The binder covers a mostly helical surface of an Lhr family helicase from Mannheimia haemolytica, where aromatic and aliphatic side chains lie among charged ones. It is a nanobody, numbered here sequentially along its chain. Every structure and every effect on binding below comes from computation rather than experiment.

Target: MILLRGDTMQFIEFTDPDSGISYQYSEFTIANVAFIINFCSDADVISTLSALGKDITNYINTYSCCTIKFMAKEHLENSGSNIDIYAPAANHQFKRKEIIALQETLERLLFEHYVRFTPESYLFIAERDSLNRMYQRMCVPRCDFMQSFQVVYPLGVNQDCFILITPKGNLK

Starting nanobody: QVQLVESGGALVQPGGSLRLSCAASGFISSNAILRWYRQAPGKEREWVAGMLTSSSRSSYEDSVKGRFTISRDDARNTVYLQMNSLKPEDTAVYYCNVDQRRSYWGQGTQVTVSS

This is the structural model for those sequences.
């Protein structure tokens, strides 16, 4: 069963006891595949993003940044206590309707996170071509919410990074 | 500068309704976030509801969804929280927040739900 609308998404704030990294996470399901999405503004994580390129470094020094990564929950079952927010997302063969549902769910989660936590920017990395295409589609302003964001792409040495400058960031 | 003054907090019986108001003095950006928080004695302040000024799209904490509604009146420069089907666990000081270039807070208004 796909639960795309009507569900209330709660963000759980978590600090990993081993790494000390803090983030907010939420869970969702598409086509019976359970996912977790992580939002991380932890300074130690953000400082490592300078390795992605000079352009990335300029943005994270200008705007307080929150990274976004989603992954299938099955990635976590064998990994111990640490979550690698840069690990590749699980590769599942979704049909077109399911890809659209995933995109809509991610856009909703972004809205729900921004309303509560209000970072100045979001960063995500398209580690595969399929993620790149999905992120490009998500970043096309299809709704009022996304129209107020400034999308910067491509970025980084691998040209696979997206930055969304939020309305909060644009007030700077 | 924006100053925020909440009002409408009261003692009410379970199942009752209240409407909180937050009068803003000063400019609210079309790119701001309007929020309500609450804090019960001895607990951390918690987010209750939020709304984007750009789209009027709103979001709610799970325990209040379907019972509470955030809204605004641009002409009166006022933010509202309509609270229906109140429960004892809704007892708290409620704070208005306007988040734009800076974050602005009101002084709070006490809501008490008790039989």
């Amino acid at each position: 069963m796909i639960l795309l609308r009507g569900d209330t998404m709660q963000f759980i704030e978590f600090t990993d006891p081993d790494s000390g990294i803090s983030y907010q996470y939420s869970e969702f399901t598409i086509a019976n595949v359970a996912f977790i999405i992580n939002f991380c503004s932890d300074a130690d994580v953000i400082s490592t993003l300078s390795a992605l390129g000079k352009d990335i470094t300029n943005y994270i020094n200008t705007y307080s940044c929150c990274t976004i990564k989603f992954m299938a929950k099955e990635h976590l079952e064998n990994s111990g206590s640490n979550i690698d927010i840069y690990a590749p997302a699980a590769n599942h063969q979704f049909k077109r309707k399911e890809i659209i549902a995933l995109q809509e769910t991610l856009e909703r989660l972004l809205f729900e996170h921004y309303v509560r936590f209000t970072p100045e920017s979001y960063l995500f990395i398209a580690e595969r071509d399929s993620l790149n295409r999905m992120y490009q589609r998500m970043c096309v302003p299809r709704c009022d919410f996304m129209q107020s964001f400034q999308v910067v792409y491509p970025l980084g040495v691998n040209q696979d990074c997206f930055i969304l400058i939020t309305p909060k960031g644009n007030l700077k | 500068q924006v100053q925020l003054v909440e009002s409408g907090g009261a003692l009410v019986q379970p199942g009752g309704s209240l409407r909180l108001s937050c009068a803003a003095s000063g400019f609210i950006s079309s790119n701001a976030i309007l929020r309500w928080y609450r804090q019960a004695p001895g607990k951390e302040r918690e987010w209750v509801a939020g709304m984007l000024t750009s789209s009027s799209r709103s979001s709610y904490e799970d325990s209040v969804k379907g019972r509470f509604t955030i809204s605004r009146d641009d002409a009166r420069n006022t933010v509202y929280l309509q609270m229906n089907s109140l429960k004892p666990e809704d007892t708290a000081v409620y704070y208005c927040n306007v988040d734009q270039r800076r974050s602005y807070w009101g002084q709070g208004t006490q809501v008490t739900v008790s039989s």

The target's F111, Y114 and V115 form a hydrophobic patch, with E112, T118, D144 and K168 offering polar partners. All replacements are in the nanobody, and each mutant is built from and compared with the current lead, initially the starting design.

## Mutant 1

What happens with S55→R + R57→L in CDR2?

Prediction: Affinity falls sharply, and no reliable pose emerges. In the lead, S55 only grazes the target's D144, while R57 rests against its F111. Leucine may lack arginine's reach, though the two replacements cannot be separated here.

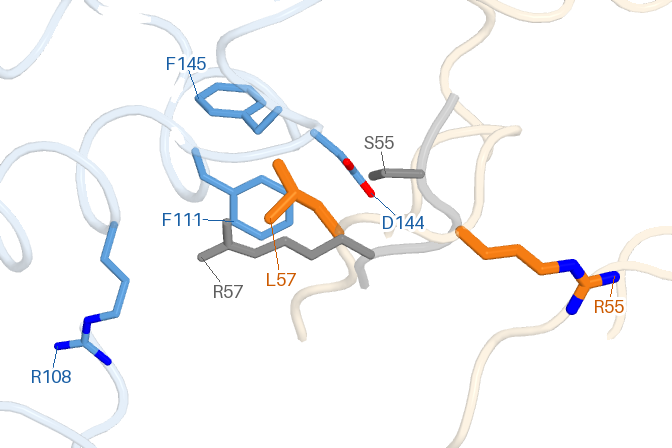
S55→R + R57→L overlaid on the starting pose near the target's F111 and D144, with old side chains gray, new ones orange and target residues blue. Each close-up shows one of several predicted models, with close polar atoms joined by dashes; some don't hold up in repeat predictions, and the text doesn't count them.

## Mutant 2

How does S58→A + D99→E, in CDR2 and CDR3, fare?

Prediction: Affinity rises, and this becomes the current lead. E99 keeps the salt bridge to the target's K168, with an extra methylene that may ease its geometry. A58, like the serine, hardly meets the target. Elsewhere, N31 gains packing on the target's L171, S55 and R101 gain hydrogen bonds to its D144 and K168, and L52 loses contact with its F145. Neither replacement can take sole credit.

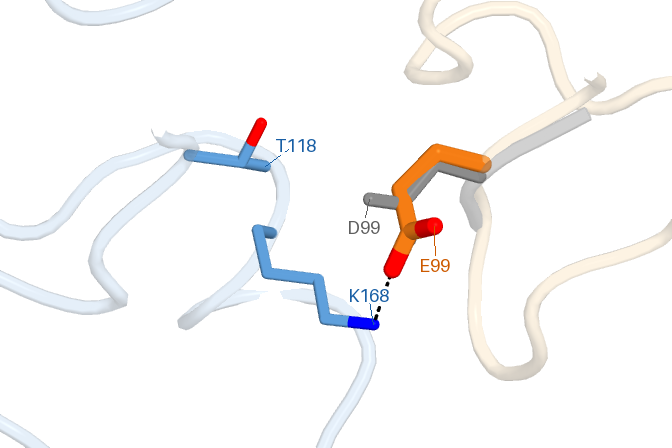
D99→E beside the target's T118 and K168.

## Mutant 3

What about S55→R + R101→K, in CDR2 and CDR3?

Prediction: Affinity holds about level, so the lead stays. R55 gives up serine's hydrogen bond to the target's D144 and finds no stable partner. K101 keeps the backbone hydrogen bond to the target's K168 but loses arginine's bond to the L171 backbone. These bonds seem dispensable here.

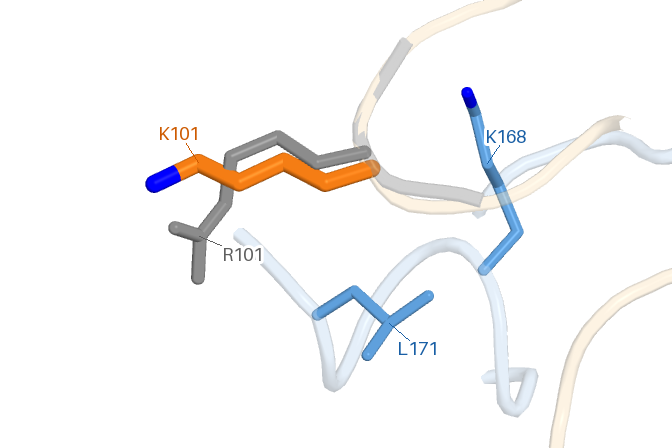
R101→K beside the target's K168 and L171.

## Mutant 4

Where does R35→Y + L52→Q, in CDR1 and CDR2, take us?

Prediction: A steep fall in affinity, without a dependable pose. The lead's R35 hydrogen-bonds to the target's T118 and V115 backbone, and L52 sits on the hydrophobic patch. Tyrosine probably cannot reproduce those bonds, and glutamine is a polar substitute at an oily site.

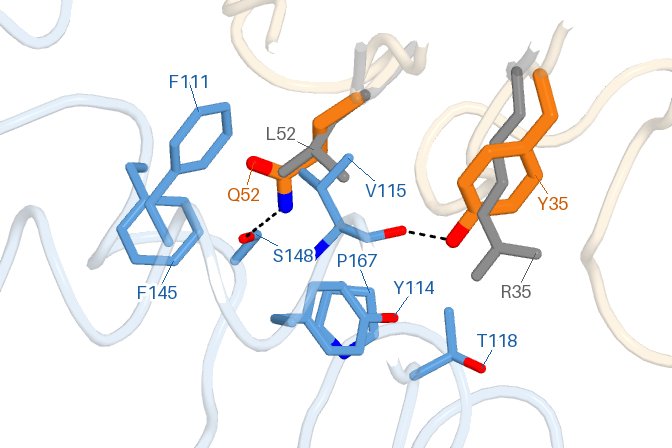
R35→Y + L52→Q near the target's F111, Y114, V115 and T118.

## Mutant 5

What does G50→N + S56→R do in CDR2?

Prediction: Affinity drops far, and the binder's placement becomes uncertain. G50 and S56 only brush the target's V115 and D144, respectively, so lost contacts explain little. Larger side chains may crowd the interface or distort the loop.

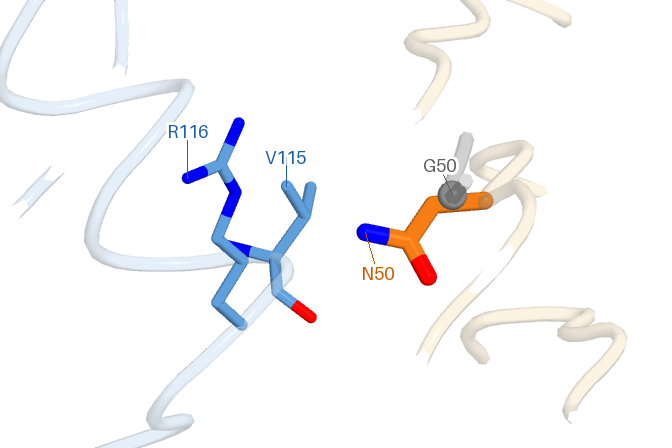
G50→N near the target's V115 and R116.

## Mutant 6

And S55→R + R101→E?

Prediction: Affinity falls heavily, with no trustworthy pose. The lead's S55 bonds to the target's D144, and R101 to its K168 and L171. This differs from mutant 3 only by glutamate instead of lysine at 101, which implicates the negative charge. An acid also cannot donate a hydrogen bond to a backbone carbonyl as arginine can.

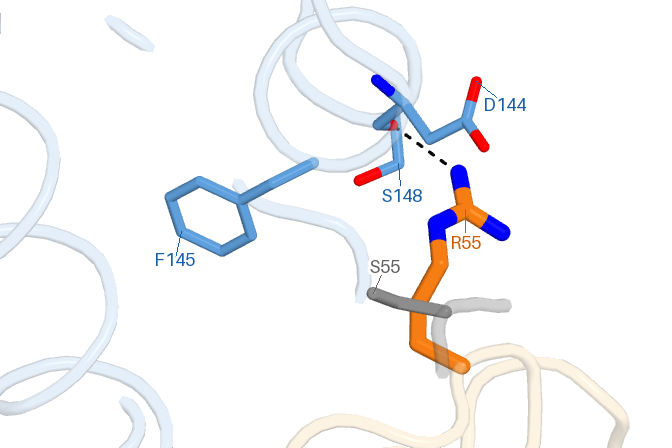
S55→R near the target's D144, F145 and S148.

## Mutant 7

What comes of R35→W + A58→G?

Prediction: The fall in affinity is large, and no convincing pose is found. Rigid tryptophan is unlikely to reach the target's V115 backbone and T118 as arginine does. A58 contributes little contact, but glycine could loosen CDR2.

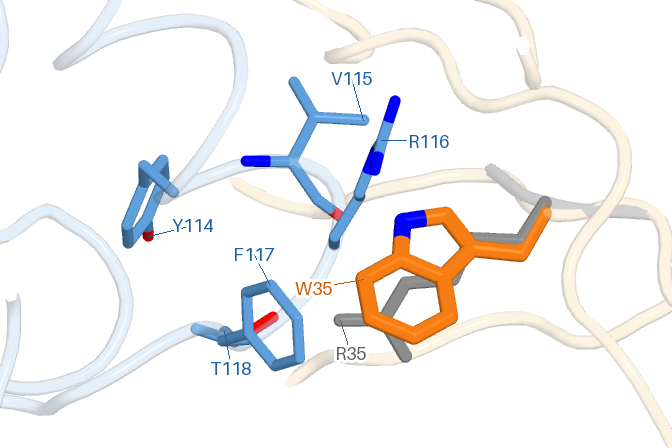
R35→W overlaid on the lead's pose near the target's V115, R116 and T118.

## Mutant 8

How does N31→G + L52→N, in CDR1 and CDR2, compare?

Prediction: Affinity falls a long way, leaving the pose unresolved. Glycine removes the side chain that lies against the target's P167 and L171, while asparagine puts an amide where leucine covered the hydrophobic patch. Either loss could be responsible.

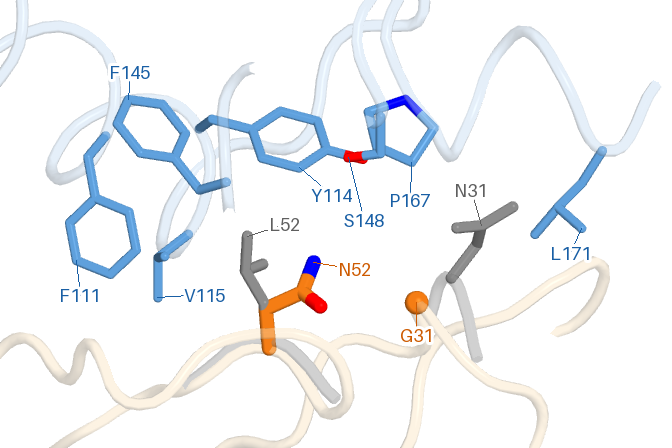
N31→G + L52→N overlaid on the lead's pose near the target's F111, Y114, V115, P167 and L171.

## Mutant 9

What follows from R35→S + L52→E?

Prediction: Affinity falls, and the binder docks differently. S35 loses arginine's hydrogen bonds and just skims the target's T48 and A51. E52 leaves the hydrophobic patch, meets the target's own L52 and hydrogen-bonds to its N158, but sits near the like-charged D160. The new contacts apparently fail to compensate.

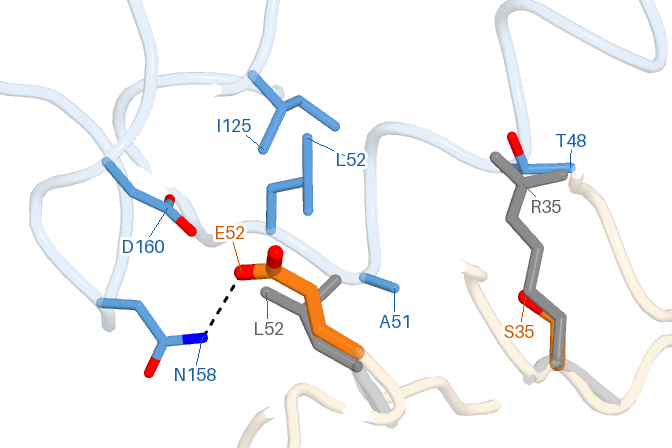
R35→S + L52→E with the target's T48, A51, L52, N158 and D160.

## Mutant 10

What is the effect of R35→N + A58→E?

Prediction: Again affinity falls and the pose changes. N35 lies against the target's T48, and E58 has no lasting contact. Asparagine may be too short for arginine's bonds, and glutamate could be repelled by the target's E112, which A58 borders in the lead.

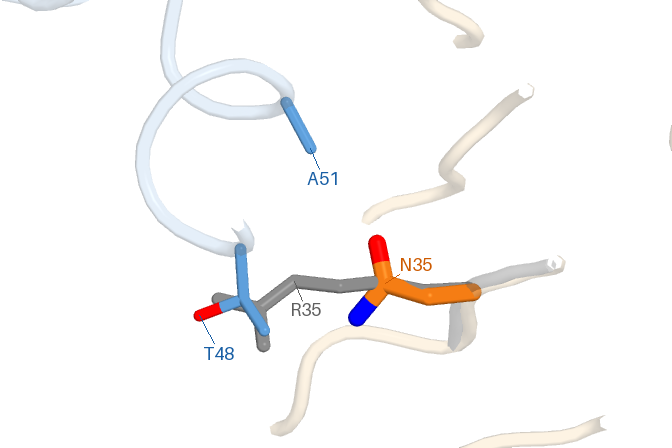
R35→N with the target's T48 and A51.

## Mutant 11

How does CDR2 respond to R57→F + A58→V?

Prediction: Affinity plunges, and no pose is well supported. The lead's R57 lies against the target's F111 and F145. Phenylalanine might seem a natural partner, but arginine's flexibility and potential for cation–π attraction may matter more. Branched valine could also strain the loop.

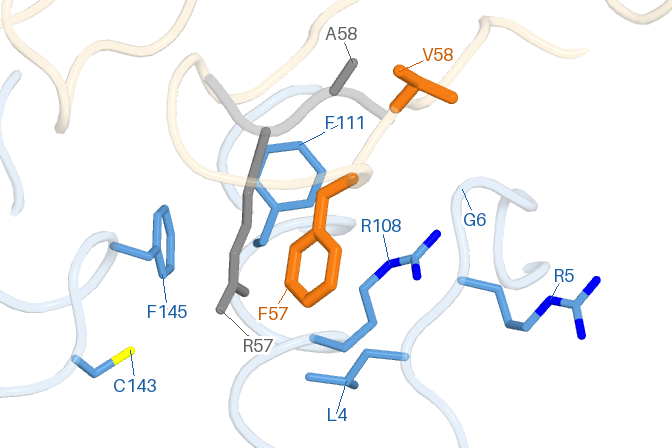
R57→F + A58→V near the target's R108, F111 and F145.

## Mutant 12

What do we get from S56→T + S59→G in CDR2?

Prediction: A large drop in affinity, with no settled pose. S59 hydrogen-bonds to the target's E112 and nestles against its V115, and glycine has no side chain for either job. Threonine's extra methyl at 56 may contribute too.

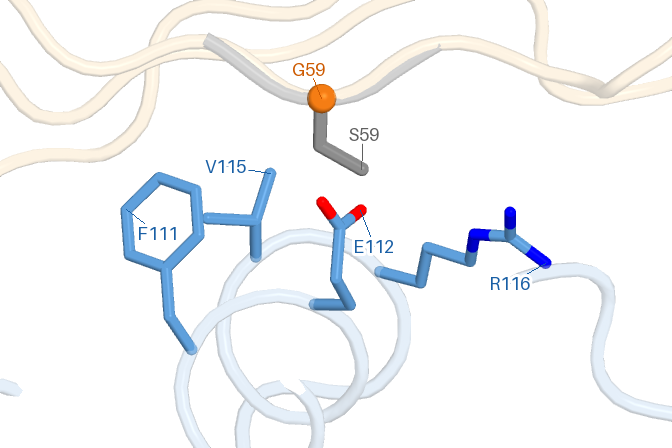
S59→G overlaid on the lead's pose near the target's E112 and V115.

## Mutant 13

What of S56→H + R57→M?

Prediction: Affinity falls steeply, and the model cannot place the binder reliably. Methionine keeps much of arginine's length but brings no charge to the target's F111 and F145, so hydrophobic reach may be insufficient. Histidine also adds bulk where serine just met the target's D144.

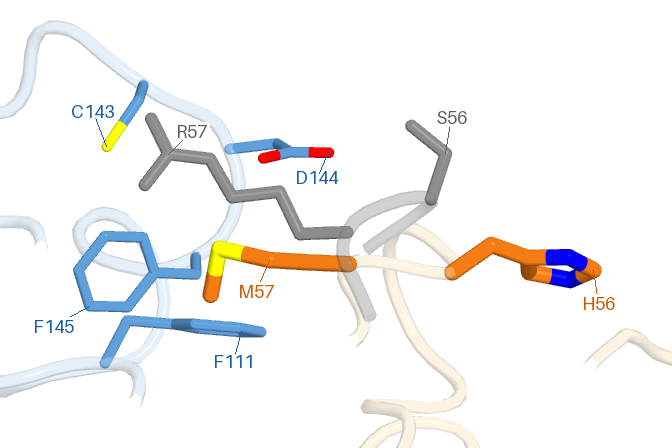
S56→H + R57→M overlaid on the lead's pose near the target's F111, D144 and F145.

## Mutant 14

How does R35→I + S59→G turn out?

Prediction: Affinity drops severely, without a credible pose. Neither new residue has a hydrogen-bonding side chain, which probably costs the links to the target's T118, V115 backbone and E112 together.

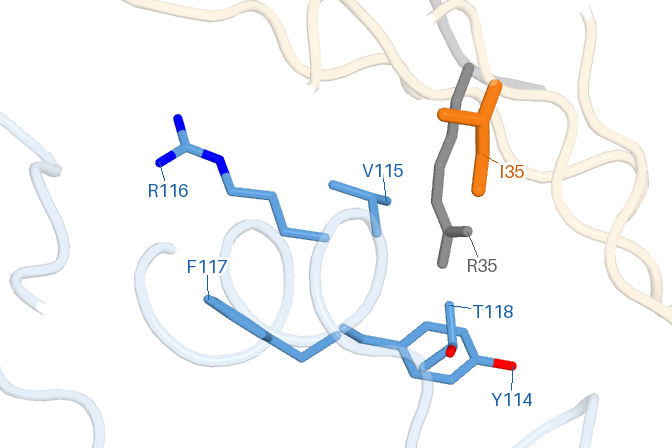
R35→I near the target's Y114, V115 and T118.

## Mutant 15

What happens with I33→V + S55→R, in CDR1 and CDR2?

Prediction: Affinity rises, giving a new lead. The smaller V33 keeps isoleucine's contacts with the target's Y114, V115 and T118. Where serine made a hydrogen bond, R55 now lies against the target's D144, forms a salt bridge with it and bonds to its backbone. R35 gains packing on the target's T118, while R57 loses its F145 contact and R101 its K168 bond. Since R55 found no partner in mutant 3, its benefit may depend on its companions.

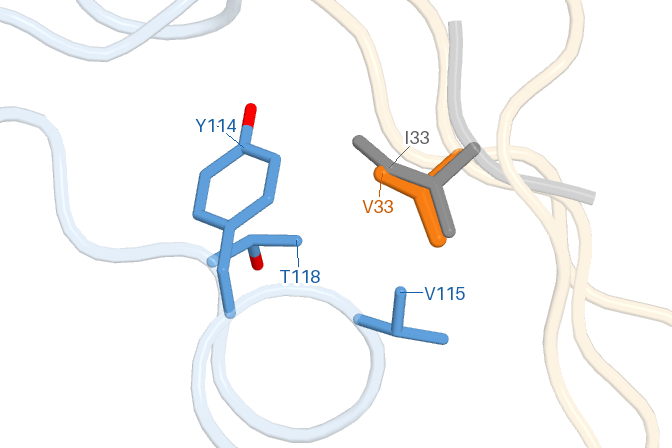
I33→V against the target's Y114, V115 and T118.

## What the target wants

The best design is mutant 15, carrying I33→V + S55→R + S58→A + D99→E. Its predicted affinity is far above the start's, and its modelled interface is moderately confident.

Final nanobody: QVQLVESGGALVQPGGSLRLSCAASGFISSNAVLRWYRQAPGKEREWVAGMLTSRSRASYEDSVKGRFTISRDDARNTVYLQMNSLKPEDTAVYYCNVEQRRSYWGQGTQVTVSS

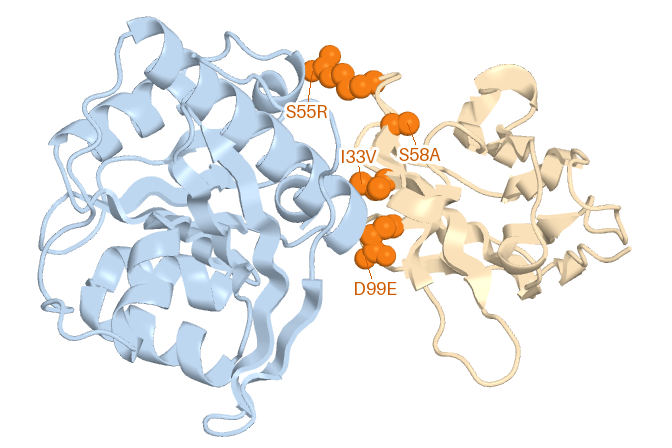
The final complex, with the target pale blue, the binder pale orange and side chains that differ from the start as orange spheres.

The predictions favor aliphatic side chains on the target's hydrophobic patch, with valine at binder position 33 and leucine at 52. Around them, they favor R35 bonding to the target's T118 and nearby backbone, R57 against its F111, S59 bonding to its E112, and N31 against its P167 and L171. At the edges, they favor complementary charges: R55 for the target's D144, E99 for its K168, and a basic residue at 101.

They disfavor replacing R35 or R57, polar residues at 52, glycine at 59, an acid at 101, and added bulk at 50 or 56. Because replacements came in pairs, most of these single-position preferences remain inferences.